# Shaping a minibinder for a DUF4440 protein

The starting design is a 65-residue minibinder that lays its strands and loops against a DUF4440 domain-containing protein from Calidithermus.

Target sequence: MSPKDAVLRAALERSAALVKGDREALERLLHPNFTYINAGGARMNLEEYLQTYVSLGDMRWEQQELDQVQIEFYGDTAVLTARLHDRATHQGRVFEAYFQTTQVYVHTPQGWRCVAAQTTQAPQE

Starting binder: MKRVRRKLILRIGDKEKEVEVDVLVDPDDPDPDAPPPVGPDPDNPNNPLGFAFKKDGKWYVNYFA

Backbone model:
């Protein structure tokens, strides 16, 4: 498997784990030093991210799809950029939106793990 | 849509923080209990940054992951 395919798989598995609410999978796919910045500018570490998006249970993820994926390698680090298409429910209402994301992956003995990510509003096109 | 400034509660892990954000309100359908989309662009209400919602009498904001 090429390094590019391995990083893409890690990103897709990260999104699938979020949709499943699979905290244990996310703990394996994310680096212990993971830093996330959401579309509102809030910074969170790994535990805060997992509590906010998985443990609280306020949102029910139905979909997070990636397209327009680009991956660049810098040694054992990969920088992925992509468009996200998110769909989630909260209290019976469906919310759907598009984002641009940057995700940074590092190669470890356990595979590629996301160490940093940021999401921002996608342009209207 | 109309951009309206609101004070909402943002949750980060086990912490809460009051934030001022723009929400998008339909001036022709002003349901005070409907969770408005959060975002700066009234011309793009279908692509919000997140959404406001009400819980236990308080207004919160959720952003997408």
């Amino acid at each position: 498997m090429s390094p590019k395919d391995a990083v893409l798989r890690a990103a897709l598995e990260r999104s699938a784990a979020l949709v499943k609410g699979d905290r244990e999978a996310l703990e394996r796919l994310l680096h212990p030093n993971f830093t996330y910045i959401n579309a509102g500018g809030a910074r969170m570490n790994l535990e805060e991210y997992l509590q906010t998006y998985v443990s609280l249970g306020d949102m029910r993820w139905e979909q997070q799809e990636l397209d327009q994926v680009q991956i660049e390698f810098y040694g054992d680090t990969a920088v992925l950029t992509a468009r996200l298409h998110d769909r989630a429910t909260h209290q019976g209402r469906v919310f759907e939106a598009y984002f641009q994301t940057t995700q940074v992956y590092v190669h470890t003995p356990q595979g590629w793990r996301c160490v940093a990510a940021q999401t921002t509003q996608a342009p209207q096109e | 849509m109309k951009r309206v400034r609101r004070k909402l509660i943002l949750r980060i892990g086990d912490k809460e923080k009051e934030v001022e954000v723009d929400v998008l309100v339909d001036p022709d359908d002003p349901d005070p209990d409907a969770p408005p989309p959060v975002g700066p662009d009234p011309d793009n209400p279908n692509n919000p940054l997140g959404f406001a919602f009400k819980k236990d009498g308080k207004w919160y904001v959720n952003y997408f992951a």

The binder's tail, Tyr63 through Ala65, sits among target side chains that include Tyr53, Trp61 and Phe99. Binder Phe51 rests on target Met59, His90 and Phe95, while the turn at binder Gly13 meets a target helix and binder Asn47 hydrogen-bonds to the backbone of target Tyr98.

Every structure and outcome here is a computed prediction, not a laboratory measurement. Each trial modifies the best design so far, called the current lead.

## The strands and their neighboring loop

Trial 1. Is there any predicted binding penalty from changing binder asparagine 44 to histidine?

Result: None, and no bonus either. This loop residue trades a hydrogen bond to target Gln124 for packing against it, apparently an even exchange. Asn44 stays.

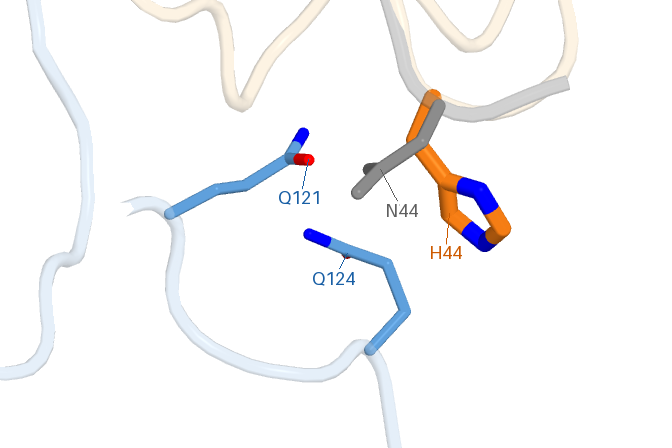
Asparagine 44 to histidine near target Gln121 and Gln124, with the old side chain gray, the new one orange and target residues blue. Each close-up shows one of several predicted models, with close polar atoms joined by dashes; the text counts only contacts that most of the models share.

Trial 2. Do phenylalanine 53 to tyrosine and asparagine 62 to glutamine give the target a stronger predicted partner?

Result: Yes, a stronger one, and both are kept. These strand positions still lie against target His90 and Met59, respectively. Nearby, the backbone of binder Ala65 gains a hydrogen bond to target Gln64, while that of binder Tyr63 loses one to target Tyr53. The slightly longer side chains may reseat the tail, though neither can be credited alone.

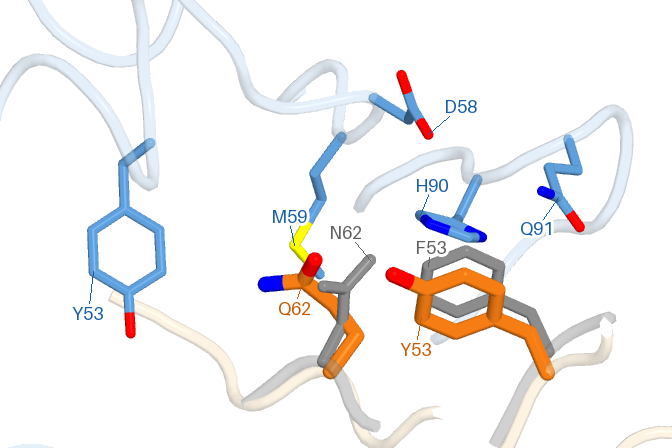
Phenylalanine 53 to tyrosine and asparagine 62 to glutamine, near target Tyr53, Met59 and His90.

Trial 3. Is the lysine 17 to tyrosine variant predicted to be the better binder?

Result: No, it is predicted to be comparable. Neither side chain reaches the target consistently from this strand, and the current lead keeps Lys17.

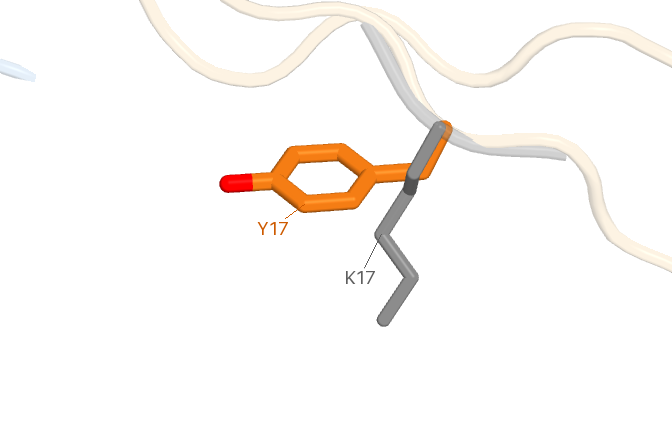
Lysine 17 to tyrosine, with no target residue close enough to draw.

## The tail and the contact loops

Trial 4. Are arginine 11 to histidine and phenylalanine 64 to tryptophan expected to hurt the interaction?

Result: Yes, they likely hurt it, and both are dropped. Binder position 11 loses its salt bridge to target Asp58. Binder Trp64 still meets target Met59, Phe95 and Phe99, but lacks the backbone hydrogen bond to target Tyr53. The lost charge, the bulkier ring or both could be responsible.

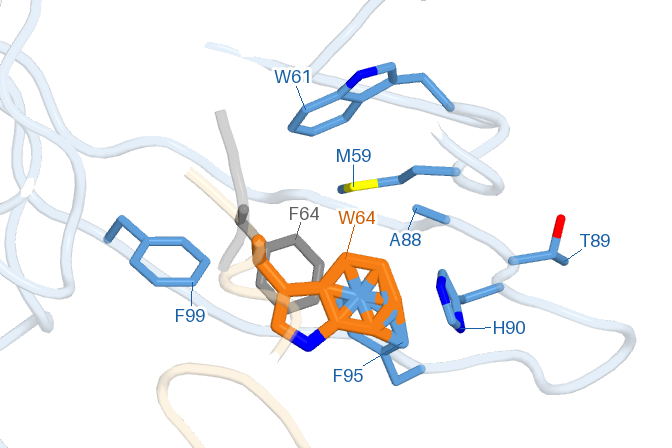
Phenylalanine 64 to tryptophan among target Met59, Trp61, Phe95 and Phe99.

Trial 5. Is predicted binding lower or higher after aspartate 43 to leucine and phenylalanine 64 to asparagine?

Result: Far lower, and the binder can no longer be placed reliably. Binder Asp43 has no lasting target contact, whereas Phe64 nestles against target Met59, Phe95 and Phe99. Losing that ring is the likelier cause, although the pair cannot establish it. Neither substitution is kept.

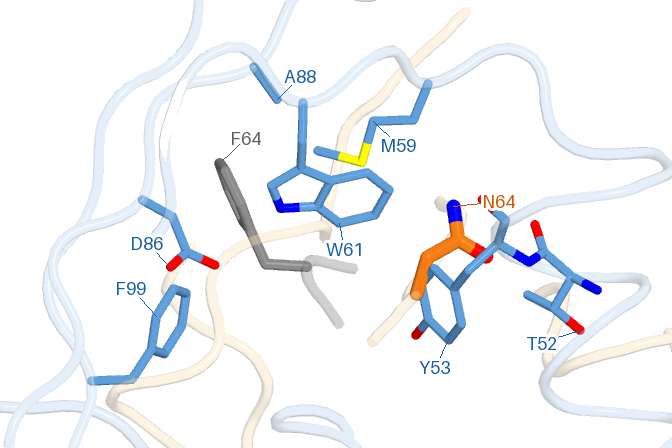
Phenylalanine 64 to asparagine, laid onto the earlier design's pose near target Met59, Trp61 and Phe99.

Trial 6. Does asparagine 47 to threonine carry a modelled binding penalty?

Result: Yes, a penalty, so Asn47 stays. Threonine hydrogen-bonds to target Gln124 but gives up asparagine's bonds to target Gln121 and the Tyr98 backbone. This suggests that the loop benefits from holding the strand around target Tyr98.

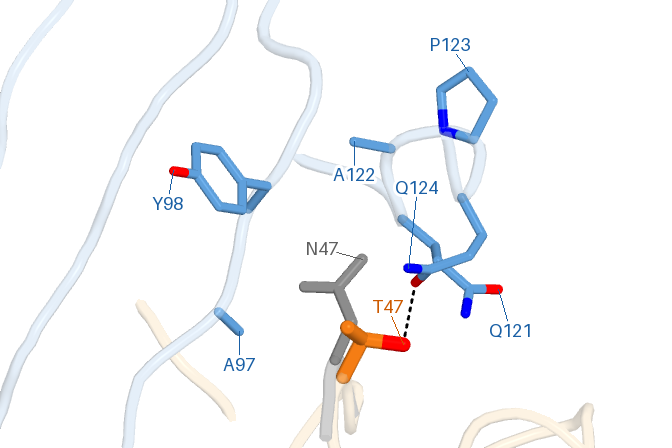
Asparagine 47 to threonine beside target Tyr98, Gln121 and Gln124.

Trial 7. Does glycine 13 to isoleucine make a stronger predicted partner than the current lead?

Result: No, a much weaker one, with no dependable placement on the target. The backbone of binder Gly13 hydrogen-bonds to target Thr52. A branched side chain may crowd that helix or strain the turn, since glycine allows backbone angles that isoleucine resists. Gly13 remains.

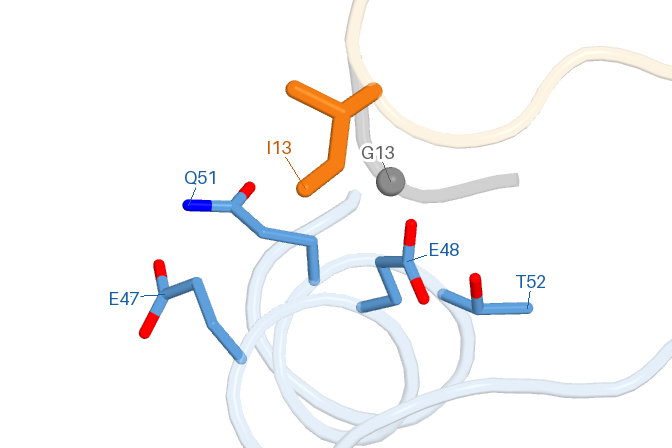
Glycine 13 to isoleucine near target Glu48, Gln51 and Thr52.

## Around the target's aromatic patch

Trial 8. Is the proline 36 to tyrosine variant predicted to bind better?

Result: Yes, predicted better, and it becomes the current lead. The proline has no regular partner, and tyrosine only grazes target Phe95. Elsewhere, binder Asp29 gains a salt bridge to target Arg93 and binder Ile12 meets target Met44, so the benefit may be indirect.

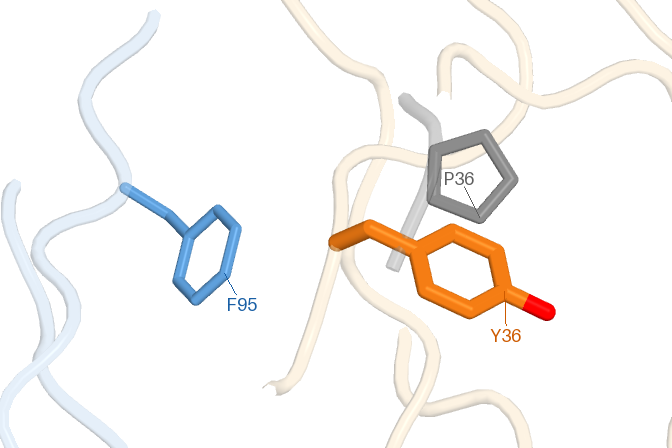
Proline 36 to tyrosine beside target Phe95.

Trial 9. Is phenylalanine 64 to glutamine expected to harm binding?

Result: Yes, the predicted harm is large, and Phe64 stays. Glutamine makes hydrogen bonds to target Tyr36, Asp86 and Thr119, but loses the ring's packing against target Trp61 and Phe95. Burying a polar group means stripping away its water, and the new bonds probably cannot repay both that cost and the lost aromatic contact.

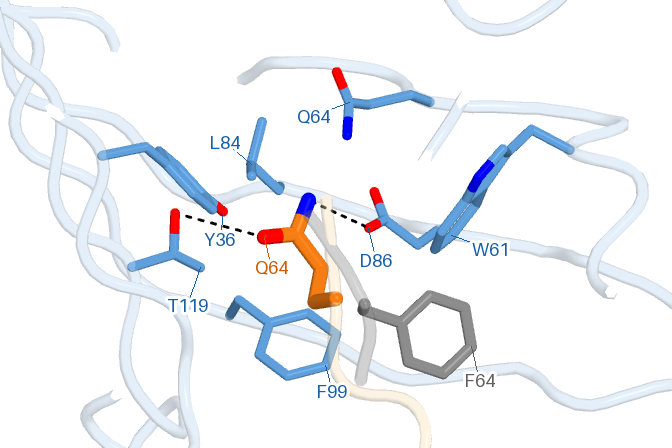
Phenylalanine 64 to glutamine among target Tyr36, Trp61, Asp86 and Thr119.

Trial 10. Does computed binding fall or rise with asparagine 47 to leucine and phenylalanine 51 to leucine?

Result: It falls sharply, and both are discarded. Binder Leu51 keeps phenylalanine's partners, target Met59, His90 and Phe95, but binder Leu47 loses the hydrogen bonds to target Tyr98 and Gln121. That echoes trial 6, though the smaller side chain at 51 may also contribute.

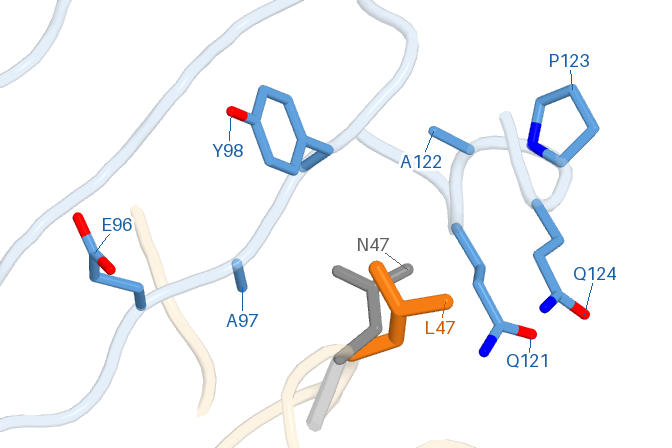
Asparagine 47 to leucine near target Tyr98, Gln121 and Gln124.

## The rim of the interface

Trial 11. Any predicted binding penalty from lysine 55 to glutamate?

Result: None; it is a bonus, and Glu55 joins the current lead. Neither residue holds a target contact, although binder Phe51 now reaches target Trp61 and binder Tyr53 reaches target Met59. The contacts do not show how the charge reversal brings this about.

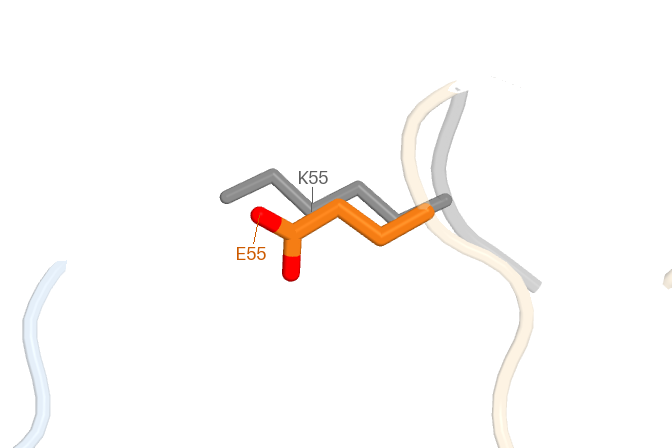
Lysine 55 to glutamate, with no target residue within drawing range.

Trial 12. Do asparagine 47 to isoleucine and leucine 49 to phenylalanine give the target a stronger modelled partner?

Result: No, a far weaker one, so neither is adopted. Binder Ile47 merely brushes target Gln121, and its side chain cannot hydrogen-bond to target Tyr98. Binder Phe49 keeps leucine's contact with target Gln121 but loses Ala39. The loop again seems to lose its anchor, though the two effects cannot be separated.

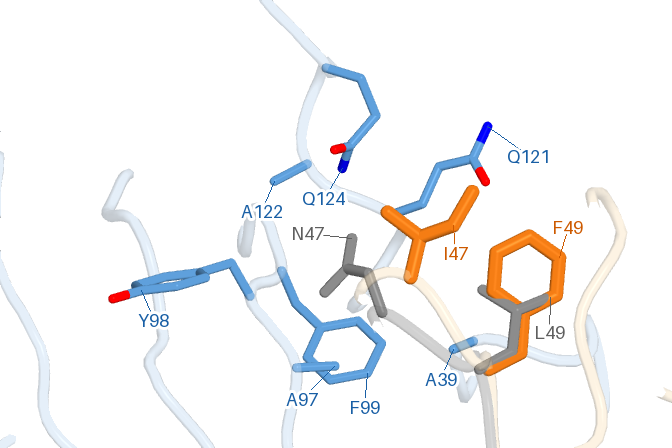
Asparagine 47 to isoleucine and leucine 49 to phenylalanine, near target Ala39, Tyr98 and Gln121.

Trial 13. Is a variant with arginine 11 to isoleucine and aspartate 31 to alanine predicted to be the better binder?

Result: No, predicted worse, and it is set aside. In the current lead, Arg11 only skims target Thr52, as isoleucine does after it. Ala31 drops aspartate's faint contact with target Arg93, and binder Asp29 loses its salt bridge to that arginine. Weaker charge pairing is one possible explanation.

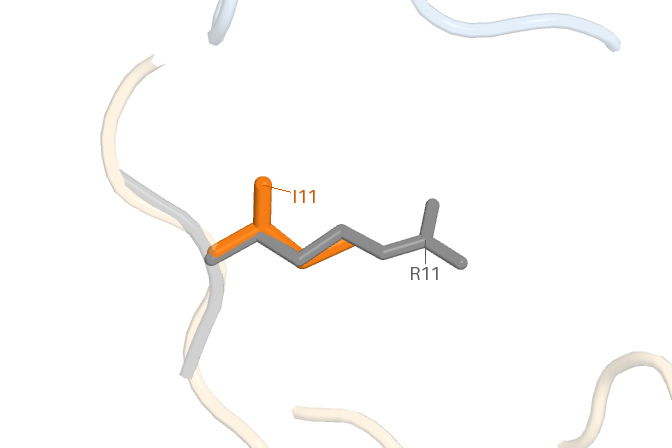
Arginine 11 to isoleucine, with no target residue near enough to show.

Trial 14. Is proline 35 to arginine likely to hurt the modelled interaction?

Result: Yes, badly, so Pro35 stays. Its compact ring fits against target His90, Gln91, Arg93 and Phe95. Arginine gains a hydrogen bond to Gln91 but puts a positive charge beside Arg93, whose salt bridge with binder Asp29 disappears. Repulsion plausibly outweighs the new bond.

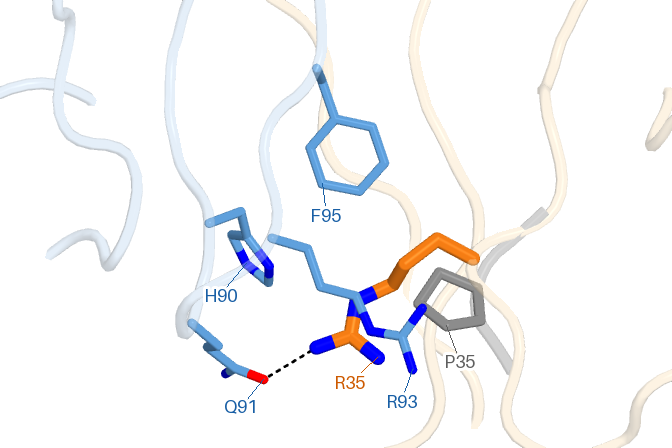
Proline 35 to arginine near target His90, Gln91, Arg93 and Phe95, with the old binder laid onto the new pose.

## The C-terminal pocket and the outer loops

Trial 15. Is predicted binding lower or higher after asparagine 47 to glycine and alanine 65 to proline?

Result: Higher, and both are carried forward. Binder Pro65 keeps alanine's contacts with target Leu18, Tyr36 and Tyr53, adding packing against Trp61 and a backbone hydrogen bond to Gln64. Binder Gly47 gives up asparagine's bonds, but its neighbor Asn46 now bonds to the backbones of target Tyr98 and Pro123. Glycine's flexibility may let the loop find a new grip, though neither substitution is tested alone.

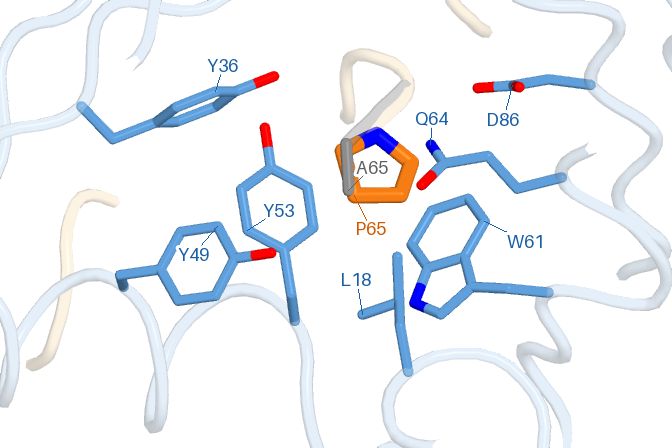
Alanine 65 to proline among target Leu18, Tyr36, Tyr53, Trp61 and Gln64.

Trial 16. Is there a computed binding penalty for proline 65 to leucine?

Result: Yes, a heavy one, and Pro65 stays. Leucine still touches target Trp61 but shifts toward Thr119 and Ala39, losing packing against Leu18 and Tyr53 and the backbone hydrogen bonds to Tyr36 and Gln64. The longer side chain appears to unseat the tail.

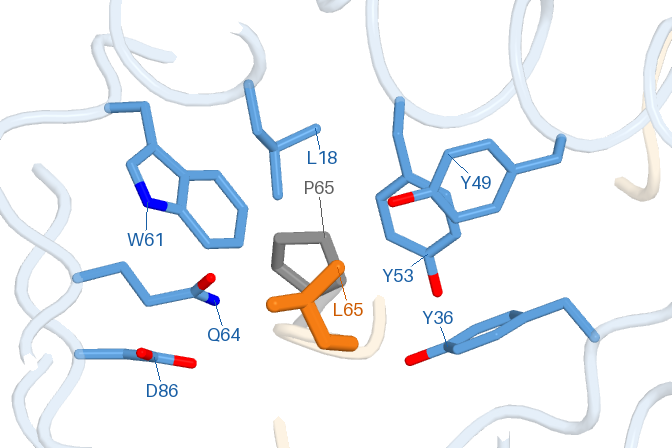
Proline 65 to leucine near target Leu18, Tyr36, Tyr53 and Trp61.

Trial 17. Does proline 65 to phenylalanine offer the target a stronger predicted partner?

Result: No, a far weaker one, and the current lead stands. The ring reaches target Leu84, Asp86 and Thr119, but proline's packing against target Tyr53 and Trp61 vanishes, along with its backbone bonds to Tyr36 and Gln64. Together with leucine, this suggests that compact shape matters more here than added hydrophobic surface.

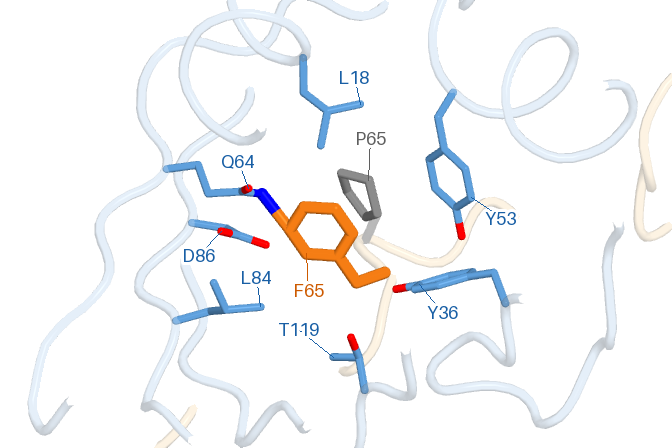
Proline 65 to phenylalanine among target Leu18, Leu84, Asp86 and Thr119.

Trial 18. Is the aspartate 31 to glutamate variant predicted to be the better binder?

Result: No, predicted comparable, so Asp31 remains. The longer side chain turns a glancing contact with target Arg93 into a salt bridge. It may add little because binder Asp29 already pairs with that charge.

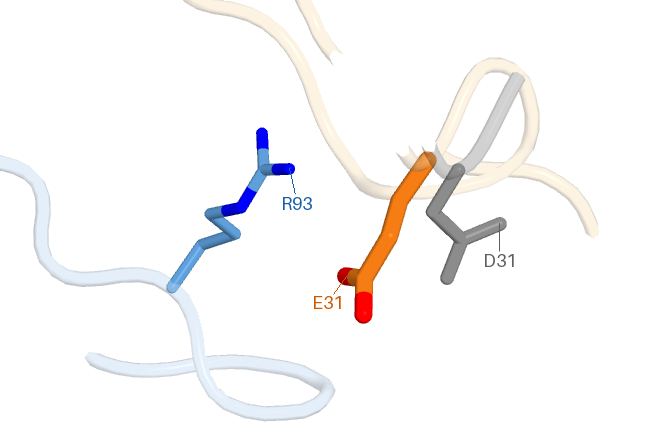
Aspartate 31 to glutamate beside target Arg93.

## The whole interface

The best design is the one from trial 15, predicted to bind far better than the start and with a confidently modelled interface. Its new residues are Tyr36, Gly47, Tyr53, Glu55, Gln62 and Pro65.

Final binder: MKRVRRKLILRIGDKEKEVEVDVLVDPDDPDPDAPYPVGPDPDNPNGPLGFAYKEDGKWYVQYFP

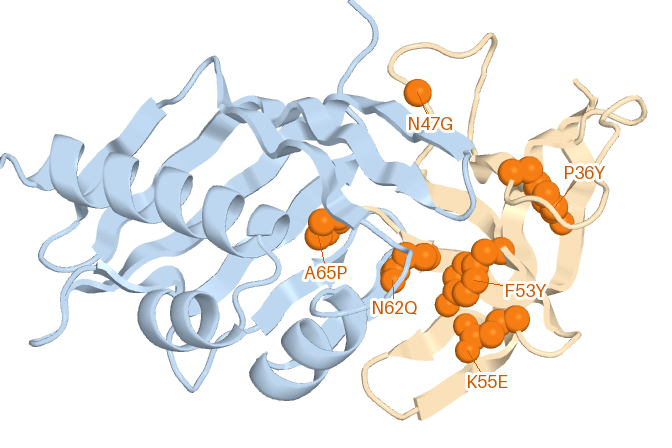
The final complex, with the target pale blue, the binder pale orange and side chains that differ from the start as orange spheres.

At the center of the interface, the predictions favor phenylalanine at binder position 64, against target Trp61, Phe95 and Phe99, followed by a compact residue such as proline whose backbone can reach target Tyr36 and Gln64. Binder Phe51, Tyr53 and Gln62 extend this packing over target Met59, although their separate contributions remain untested.

Around that center, the predictions favor glycine at binder position 13 beside the target helix, proline at 35, and an acidic residue such as Asp29 facing target Arg93. They also favor a loop that hydrogen-bonds to the backbone of target Tyr98, through either binder Asn47 or Asn46 next to Gly47. Binder Tyr36 and Glu55 appear to help indirectly.

They argue against polar side chains at binder position 64, bulk at 13 or 65, positive charge beside target Arg93, and substitutions at binder position 47 that leave the backbone of target Tyr98 without a partner.